# A miniprotein against a DUF4625 domain

The surface this binder covers is a patch of strands and loops on a DUF4625 domain-containing protein from a Bacteroidota bacterium. Nonpolar side chains run through its middle, with acidic residues and arginines around the edges. The 94-residue binder meets it mainly through helices 2 and 3.

Target sequence: MHKLTLYIAGSVQLLLLLFTSSCQSDDMNFVYPVEPEILSVEVSPLQVQEFSDSLLFTISYRDGDGDIGWPEGDSLPLYIKDIRLPDADRFFISPQAPLGSQISIEGQLNVHLPNTFRLGTGSQEITRFEVWLTDRAGHQSNVVLTEEVVIYE

Starting binder sequence: MYIRRRKGTNVVEFFNSDGDLVLTVDISDPASVEEFLREARRNPELLYRAILWLQMVVEFGPGEEDEEFLEHARELARRLMEEFKEERRRAAQQ

A model of the two together, with the target as the first chain:
Amino acid sequence: MHKLTLYIAGSVQLLLLLFTSSCQSDDMNFVYPVEPEILSVEVSPLQVQEFSDSLLFTISYRDGDGDIGWPEGDSLPLYIKDIRLPDADRFFISPQAPLGSQISIEGQLNVHLPNTFRLGTGSQEITRFEVWLTDRAGHQSNVVLTEEVVIYE
Amino acid sequence: MYIRRRKGTNVVEFFNSDGDLVLTVDISDPASVEEFLREARRNPELLYRAILWLQMVVEFGPGEEDEEFLEHARELARRLMEEFKEERRRAAQQ
Repeated sequence: MHKLTLYIAGSVQLLLLLFTSSCQSDDMNFVYPVEPEILSVEVSPLQVQEFSDSLLFTISYRDGDGDIGWPEGDSLPLYIKDIRLPDADRFFISPQAPLGSQISIEGQLNVHLPNTFRLGTGSQEITRFEVWLTDRAGHQSNVVLTEEVVIYE
Repeated sequence: MYIRRRKGTNVVEFFNSDGDLVLTVDISDPASVEEFLREARRNPELLYRAILWLQMVVEFGPGEEDEEFLEHARELARRLMEEFKEERRRAAQQ
């Protein structure tokens, strides 16, 4: 039947077009740039009793291809740097979109520090935190500086 | 610096920003813990980050940490916090 022959010819042509479209797909309808962006970071509370109060970081972000987070806990792509210290603390982020998807996402990350404390002997200390993250492609986000946190005895 | 548990052990590893291993402590070994406490007394950053890391593992750990490790981690965190509070109290009286 010539109907079957037409389908075979059409299937080959569609396969080539599909393959070519895949190789040449440009925009992929990303709403945001593929590089991750931190929109804001809120830290609360802004006055903490040392050793007692925990800090909550609420991190708003967007990413054009949704490659935020890893399924394994040893990648640690989120950085929170207390400006009193030379290095950042690093945190796990679970995948924020299904693995293998390439979709634009916007969301929030919530990260707890169980407490903080004064490094010196004054009755209080002031710090701020620098926050950034990396995606699975190795892109680093912008760095966002939090408001001041007062740490009291 | 960053900190991790050596997989399958009670050893905690400390790395500098270049990724070099610079300190270890076997939190189940009293002699190792005492040596670590001496280092932490001399280094407020080490003390701060060790306390924070141990508490995060106990409260927010990624999963199925064995109970033996967690008990040692709780006790070490408690000791570090007590030592830090006492040292600061003494320093404030000078």

All structures and binding effects here, however plausible, are computed predictions rather than measurements. Each variant makes one swap in the best design so far and is compared with that design.

## Helices 2 and 3 along the target's loops

The first variant changes leucine 52 to methionine in helix 2, and predicted affinity increases. Leu52 rests against the target's Leu113 and Pro114, while Met52 lies along Asn115, Thr116 and Phe117. The longer, unbranched side chain probably follows this stretch more easily. Elsewhere, the binder's Tyr2 meets target Arg90 and its Arg49 adds a salt bridge to Asp87. Met52 is carried forward.

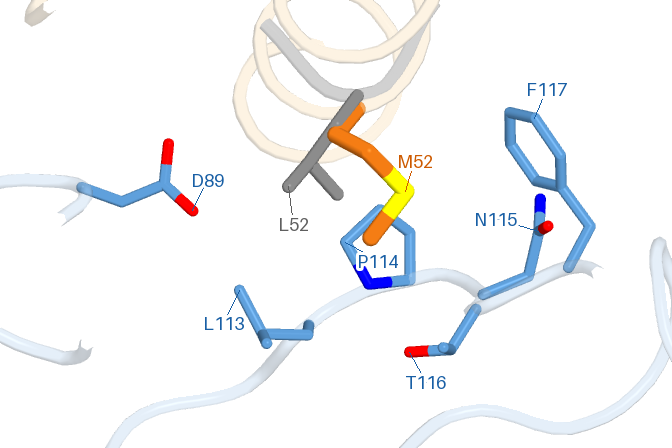
Leucine 52 to methionine, with the old side chain gray, the new one orange, and target residues, including Leu113 through Phe117, blue. The close-ups each come from a single predicted structure, whose polar contacts are dashed; a bond that most other predictions lack is treated as absent in the text.

Swapping arginine 88 to phenylalanine in helix 3 brings a large predicted loss. Arg88 forms a salt bridge with the target's Glu50 and a hydrogen bond to the backbone of Arg118, and phenylalanine can supply neither. The variant has no reliably modelled pose, so where the ring would sit is uncertain. Arg88 stays.

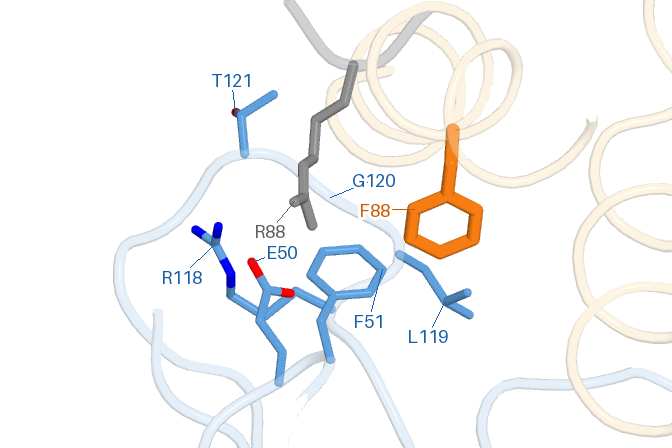
Arginine 88 to phenylalanine, laid onto the earlier design's pose, near target Glu50, Phe51 and Arg118 through Thr121.

With glutamate 45 to valine in helix 2, predicted affinity increases sharply. Both side chains touch the target's Pro86, but glutamate also puts a negative charge near Asp87. Valine keeps the nonpolar contact without that repulsion, which likely explains the benefit. The best design so far now carries Met52 and Val45.

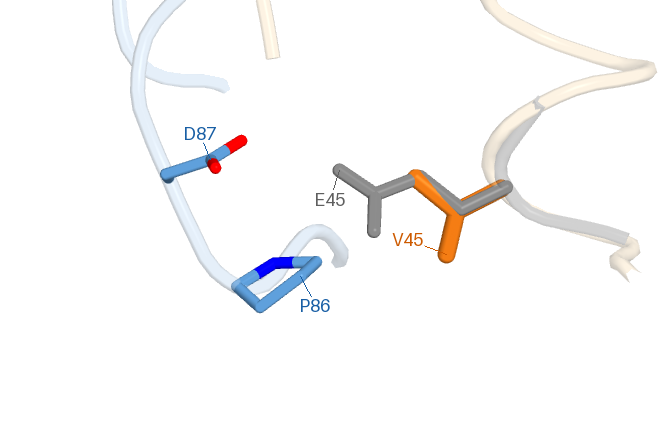
Glutamate 45 to valine beside target Pro86 and Asp87.

## The nonpolar middle of the patch

Changing phenylalanine 60 to asparagine in helix 2 decreases predicted affinity greatly. The ring covers the target's Ser54, His112 and Pro114, whereas the small, polar asparagine finds no lasting partner. The pose shifts, and a new salt bridge from binder Lys7 to target Asp74 does not make up the difference. Phe60, apparently an anchor, is retained.

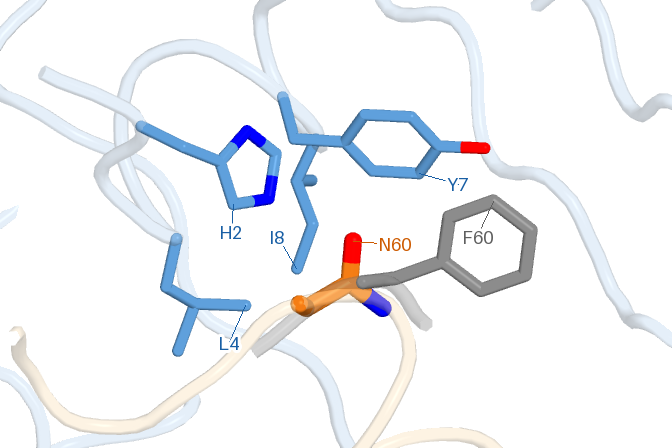
Phenylalanine 60 to asparagine, with the old binder laid onto the new pose and target His2, Leu4, Tyr7 and Ile8 drawn.

Phenylalanine 84 to valine, in helix 3, gives a large predicted loss. Phe84 touches the target's Phe51, Phe117 and Leu119. Valine still meets the phenylalanines but falls short of Leu119, and the binder's nearby Arg88 loses touch with Gly120 and Thr121. The shorter side chain seems to leave this loop less supported, and the swap is dropped.

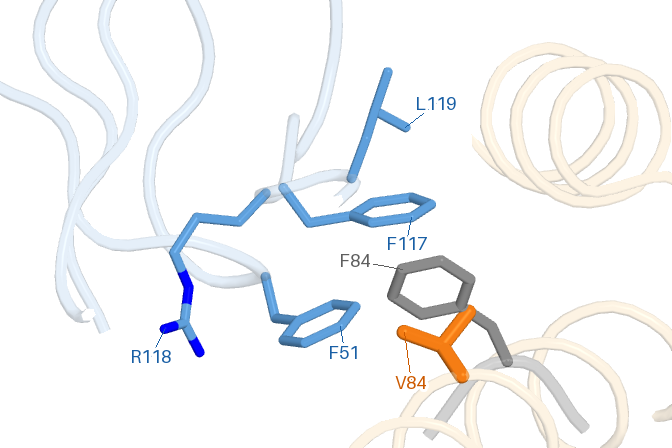
Phenylalanine 84 to valine among target Phe51, Phe117, Arg118 and Leu119.

Back in helix 2, methionine 52 to alanine lowers predicted affinity steeply. In the best design so far, Met52 spans the target from Leu113 to Phe117. Alanine only grazes Phe51, Pro114 and Asn115, and the binder settles into a different pose. A methyl group is probably too small to fill this space, so Met52 remains.

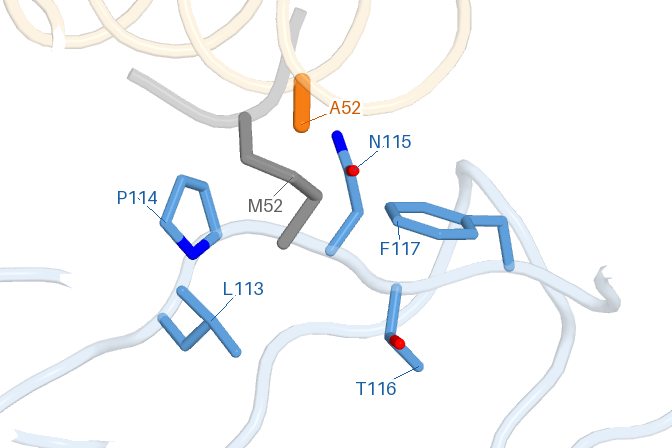
Methionine 52 to alanine along target Leu113 through Phe117.

A large predicted loss follows the swap of phenylalanine 84 to leucine. Like valine, leucine keeps the target's Phe51 and Phe117 but misses Leu119. The pose also moves, and binder Met52 loses Asn115 and Thr116. Being hydrophobic is evidently not enough at position 84, and reach may matter more. Phe84 is kept.

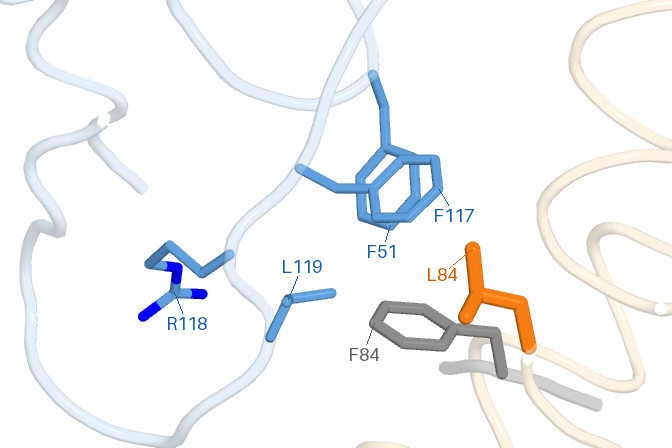
Phenylalanine 84 to leucine beside target Phe51 and Phe117 through Leu119.

## The binder's first strand and a nearby loop

When strand 1 takes the swap tyrosine 2 to arginine, predicted affinity decreases markedly. Tyr2 lies against the target's Leu76 and Arg90, while arginine makes no persistent contact. Losing the flat ring and bringing a positive charge toward Arg90 could both contribute. The design keeps Tyr2.

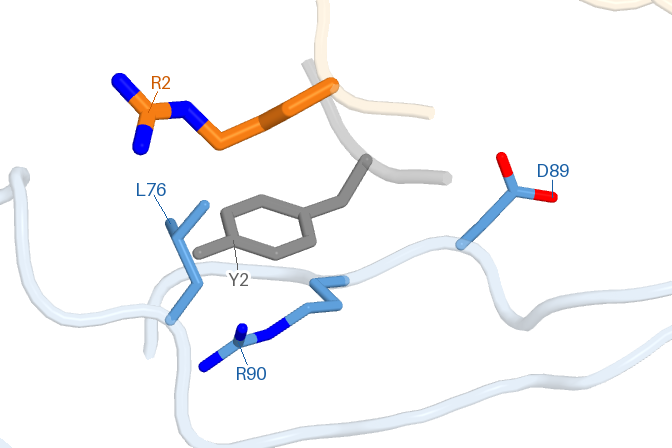
Tyrosine 2 to arginine near target Leu76, Asp89 and Arg90.

Serine 17 to arginine, in a binder loop, leaves predicted affinity essentially unchanged. Either side chain only brushes the target's Asp87, and no salt bridge forms despite the opposite charges. A charge at the rim seems to offer little unless it is placed to pair. Ser17 stays.

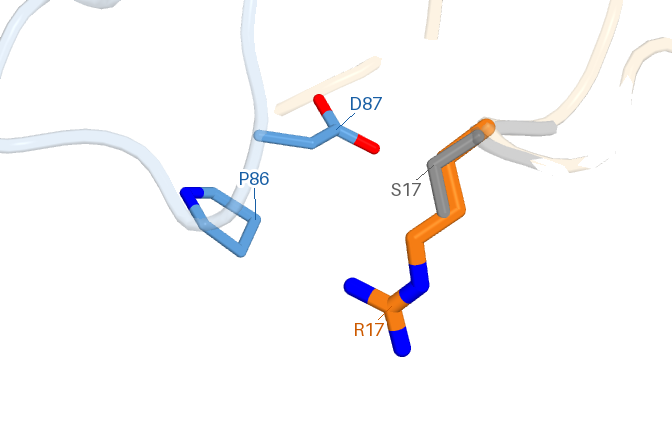
Serine 17 to arginine near target Pro86 and Asp87.

## Helix 3 at the target's Arg118 loop

Reversing a charge with arginine 88 to glutamate produces a large predicted loss. Arg88 pairs with the target's Glu50, touches Phe51, Gly120 and Thr121, and hydrogen-bonds to the Arg118 backbone, despite that residue's like charge. Glutamate gains a salt bridge to Arg118 but gives up the rest and sits near the negative Glu50. Together with the phenylalanine variant, this suggests that the site wants a long, positive hydrogen-bond donor. Arg88 is retained.

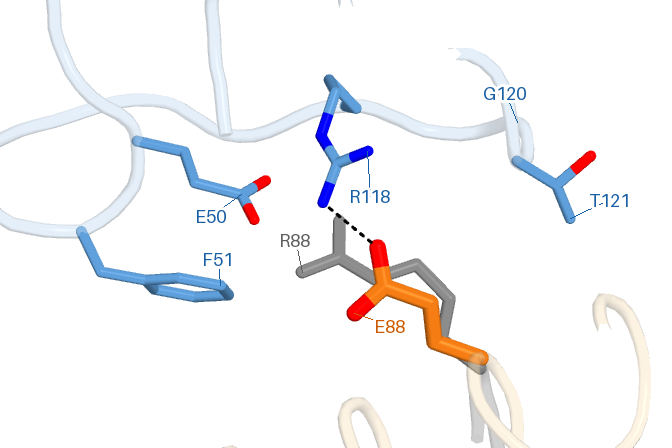
Arginine 88 to glutamate among target Glu50, Phe51, Arg118, Gly120 and Thr121.

For phenylalanine 84 to lysine, predicted affinity holds about level. Lysine's hydrocarbon stem lies against the target's Phe51 and Phe117, and its amine donates a hydrogen bond to the Leu119 backbone. Phenylalanine and lysine thus both engage Leu119, by different chemistry, while valine and leucine do not. That reach plausibly separates their outcomes. With no clear predicted gain, Phe84 stays.

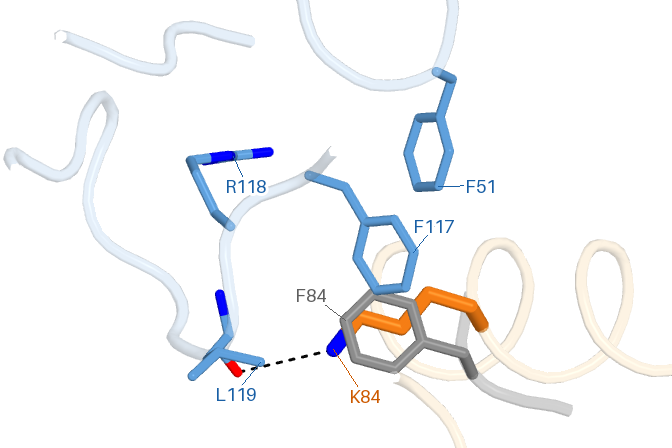
Phenylalanine 84 to lysine beside target Phe51 and Phe117 through Leu119.

## The binder's strands and the target's Arg90 edge

Leucine 23 to glycine, in strand 3, yields a predicted gain. Neither residue has a stable contact with the target, so the effect appears indirect. The binder's Met1 trades its hydrogen bond to Asp87 for backbone pairing with Ala88 and Arg90 and a bond to Asp89, while Tyr48 and Arg49 each give up a hydrogen bond. Removing the leucine may let the binder's strands settle against this edge, though the contacts do not show how. Gly23 joins the best design so far.

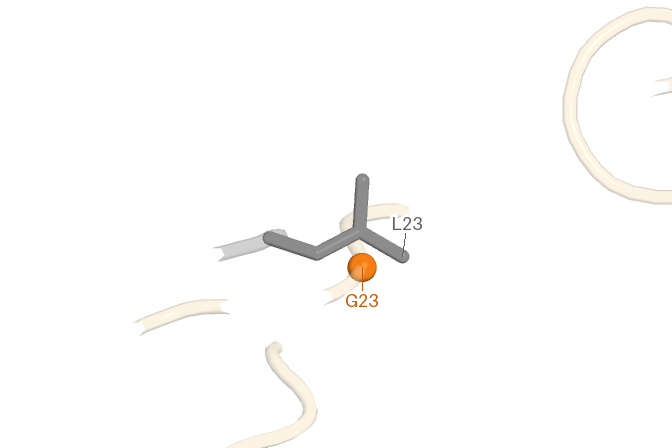
Leucine 23 to glycine, with no target residue close enough to be drawn.

Tyrosine 2 to phenylalanine makes no appreciable difference to predicted affinity. Phenylalanine meets the target's Leu76 and Arg90 just as tyrosine does. Given the arginine result, the aromatic ring seems to be what counts, with the hydroxyl dispensable. Tyr2 is left in place.

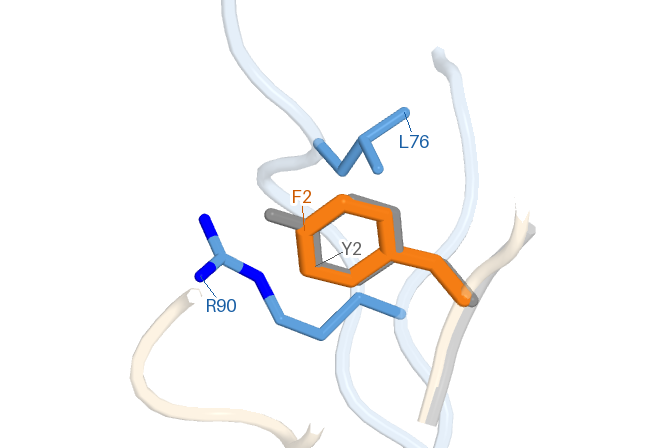
Tyrosine 2 to phenylalanine against target Leu76 and Arg90.

Predicted affinity decreases with serine 17 to glutamate. Since the arrival of Gly23, Ser17 has nestled against the target's Asp87, Ala88 and Arg90, with hydrogen bonds involving backbone atoms to Asp87 and Arg90. Glutamate keeps only a contact with Asp87, whose charge it shares, and binder Met1 loses its backbone pairing. Repulsion is a likely cause, although the neutral arginine result came from a design in which this loop was hardly engaged. Ser17 remains.

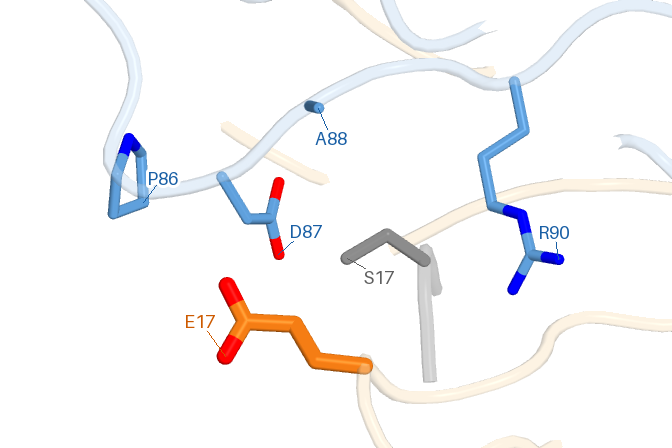
Serine 17 to glutamate near target Pro86, Asp87, Ala88 and Arg90.

## Helix 2 over the target's Pro114

Swapping methionine 56 to tyrosine in helix 2 leaves predicted affinity about where it was. Met56 touches the target's Leu113 and Pro114, while tyrosine keeps Pro114 and exchanges Leu113 for Phe91. One nonpolar contact appears to stand in for another, and Met56 is kept.

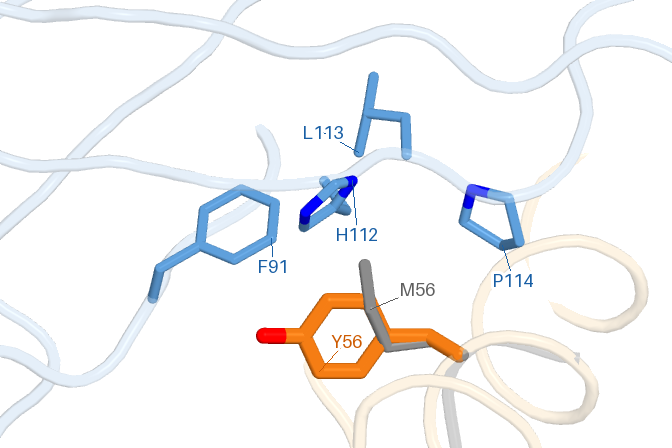
Methionine 56 to tyrosine among target Phe91, His112, Leu113 and Pro114.

## The final complex

The best design overall combines leucine 52 to methionine, glutamate 45 to valine and leucine 23 to glycine. It shows a large predicted gain over the start, and its interface is modelled with confidence.

Final binder sequence: MYIRRRKGTNVVEFFNSDGDLVGTVDISDPASVEEFLREARRNPVLLYRAIMWLQMVVEFGPGEEDEEFLEHARELARRLMEEFKEERRRAAQQ

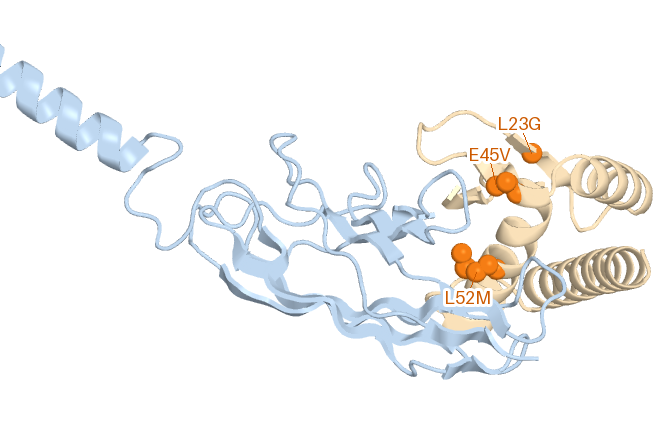
The whole final complex, with the target pale blue, the binder pale orange and the side chains that differ from the start as orange spheres.

## What this target wants from a binder

The predictions favor substantial nonpolar side chains from helix 2 over the target's His112 to Phe117 stretch: an aromatic ring at binder position 60, methionine at 52, and methionine or tyrosine at 56. Binder Tyr48, Ile51 and Gln55 also line this region and Arg49 pairs with target Asp89, but none of these was varied.

On helix 3, they favor a side chain at position 84 that covers the target's Phe51 and Phe117 and also reaches Leu119, as phenylalanine and lysine do. Position 88 is best served by arginine, linking Glu50 to the backbone of Arg118.

Along the target's Pro86 to Arg90 edge, the modelled preference is for uncharged valine at binder position 45, an aromatic ring at 2 and serine at 17. Glycine at 23 accompanies backbone pairing between the binder's first strand and this edge.

The predictions argue against negative charge near the target's Asp87 or Glu50, arginine at binder position 2, phenylalanine at 88, small side chains at 52 or 60, and branched aliphatic residues at 84 that stop short of Leu119.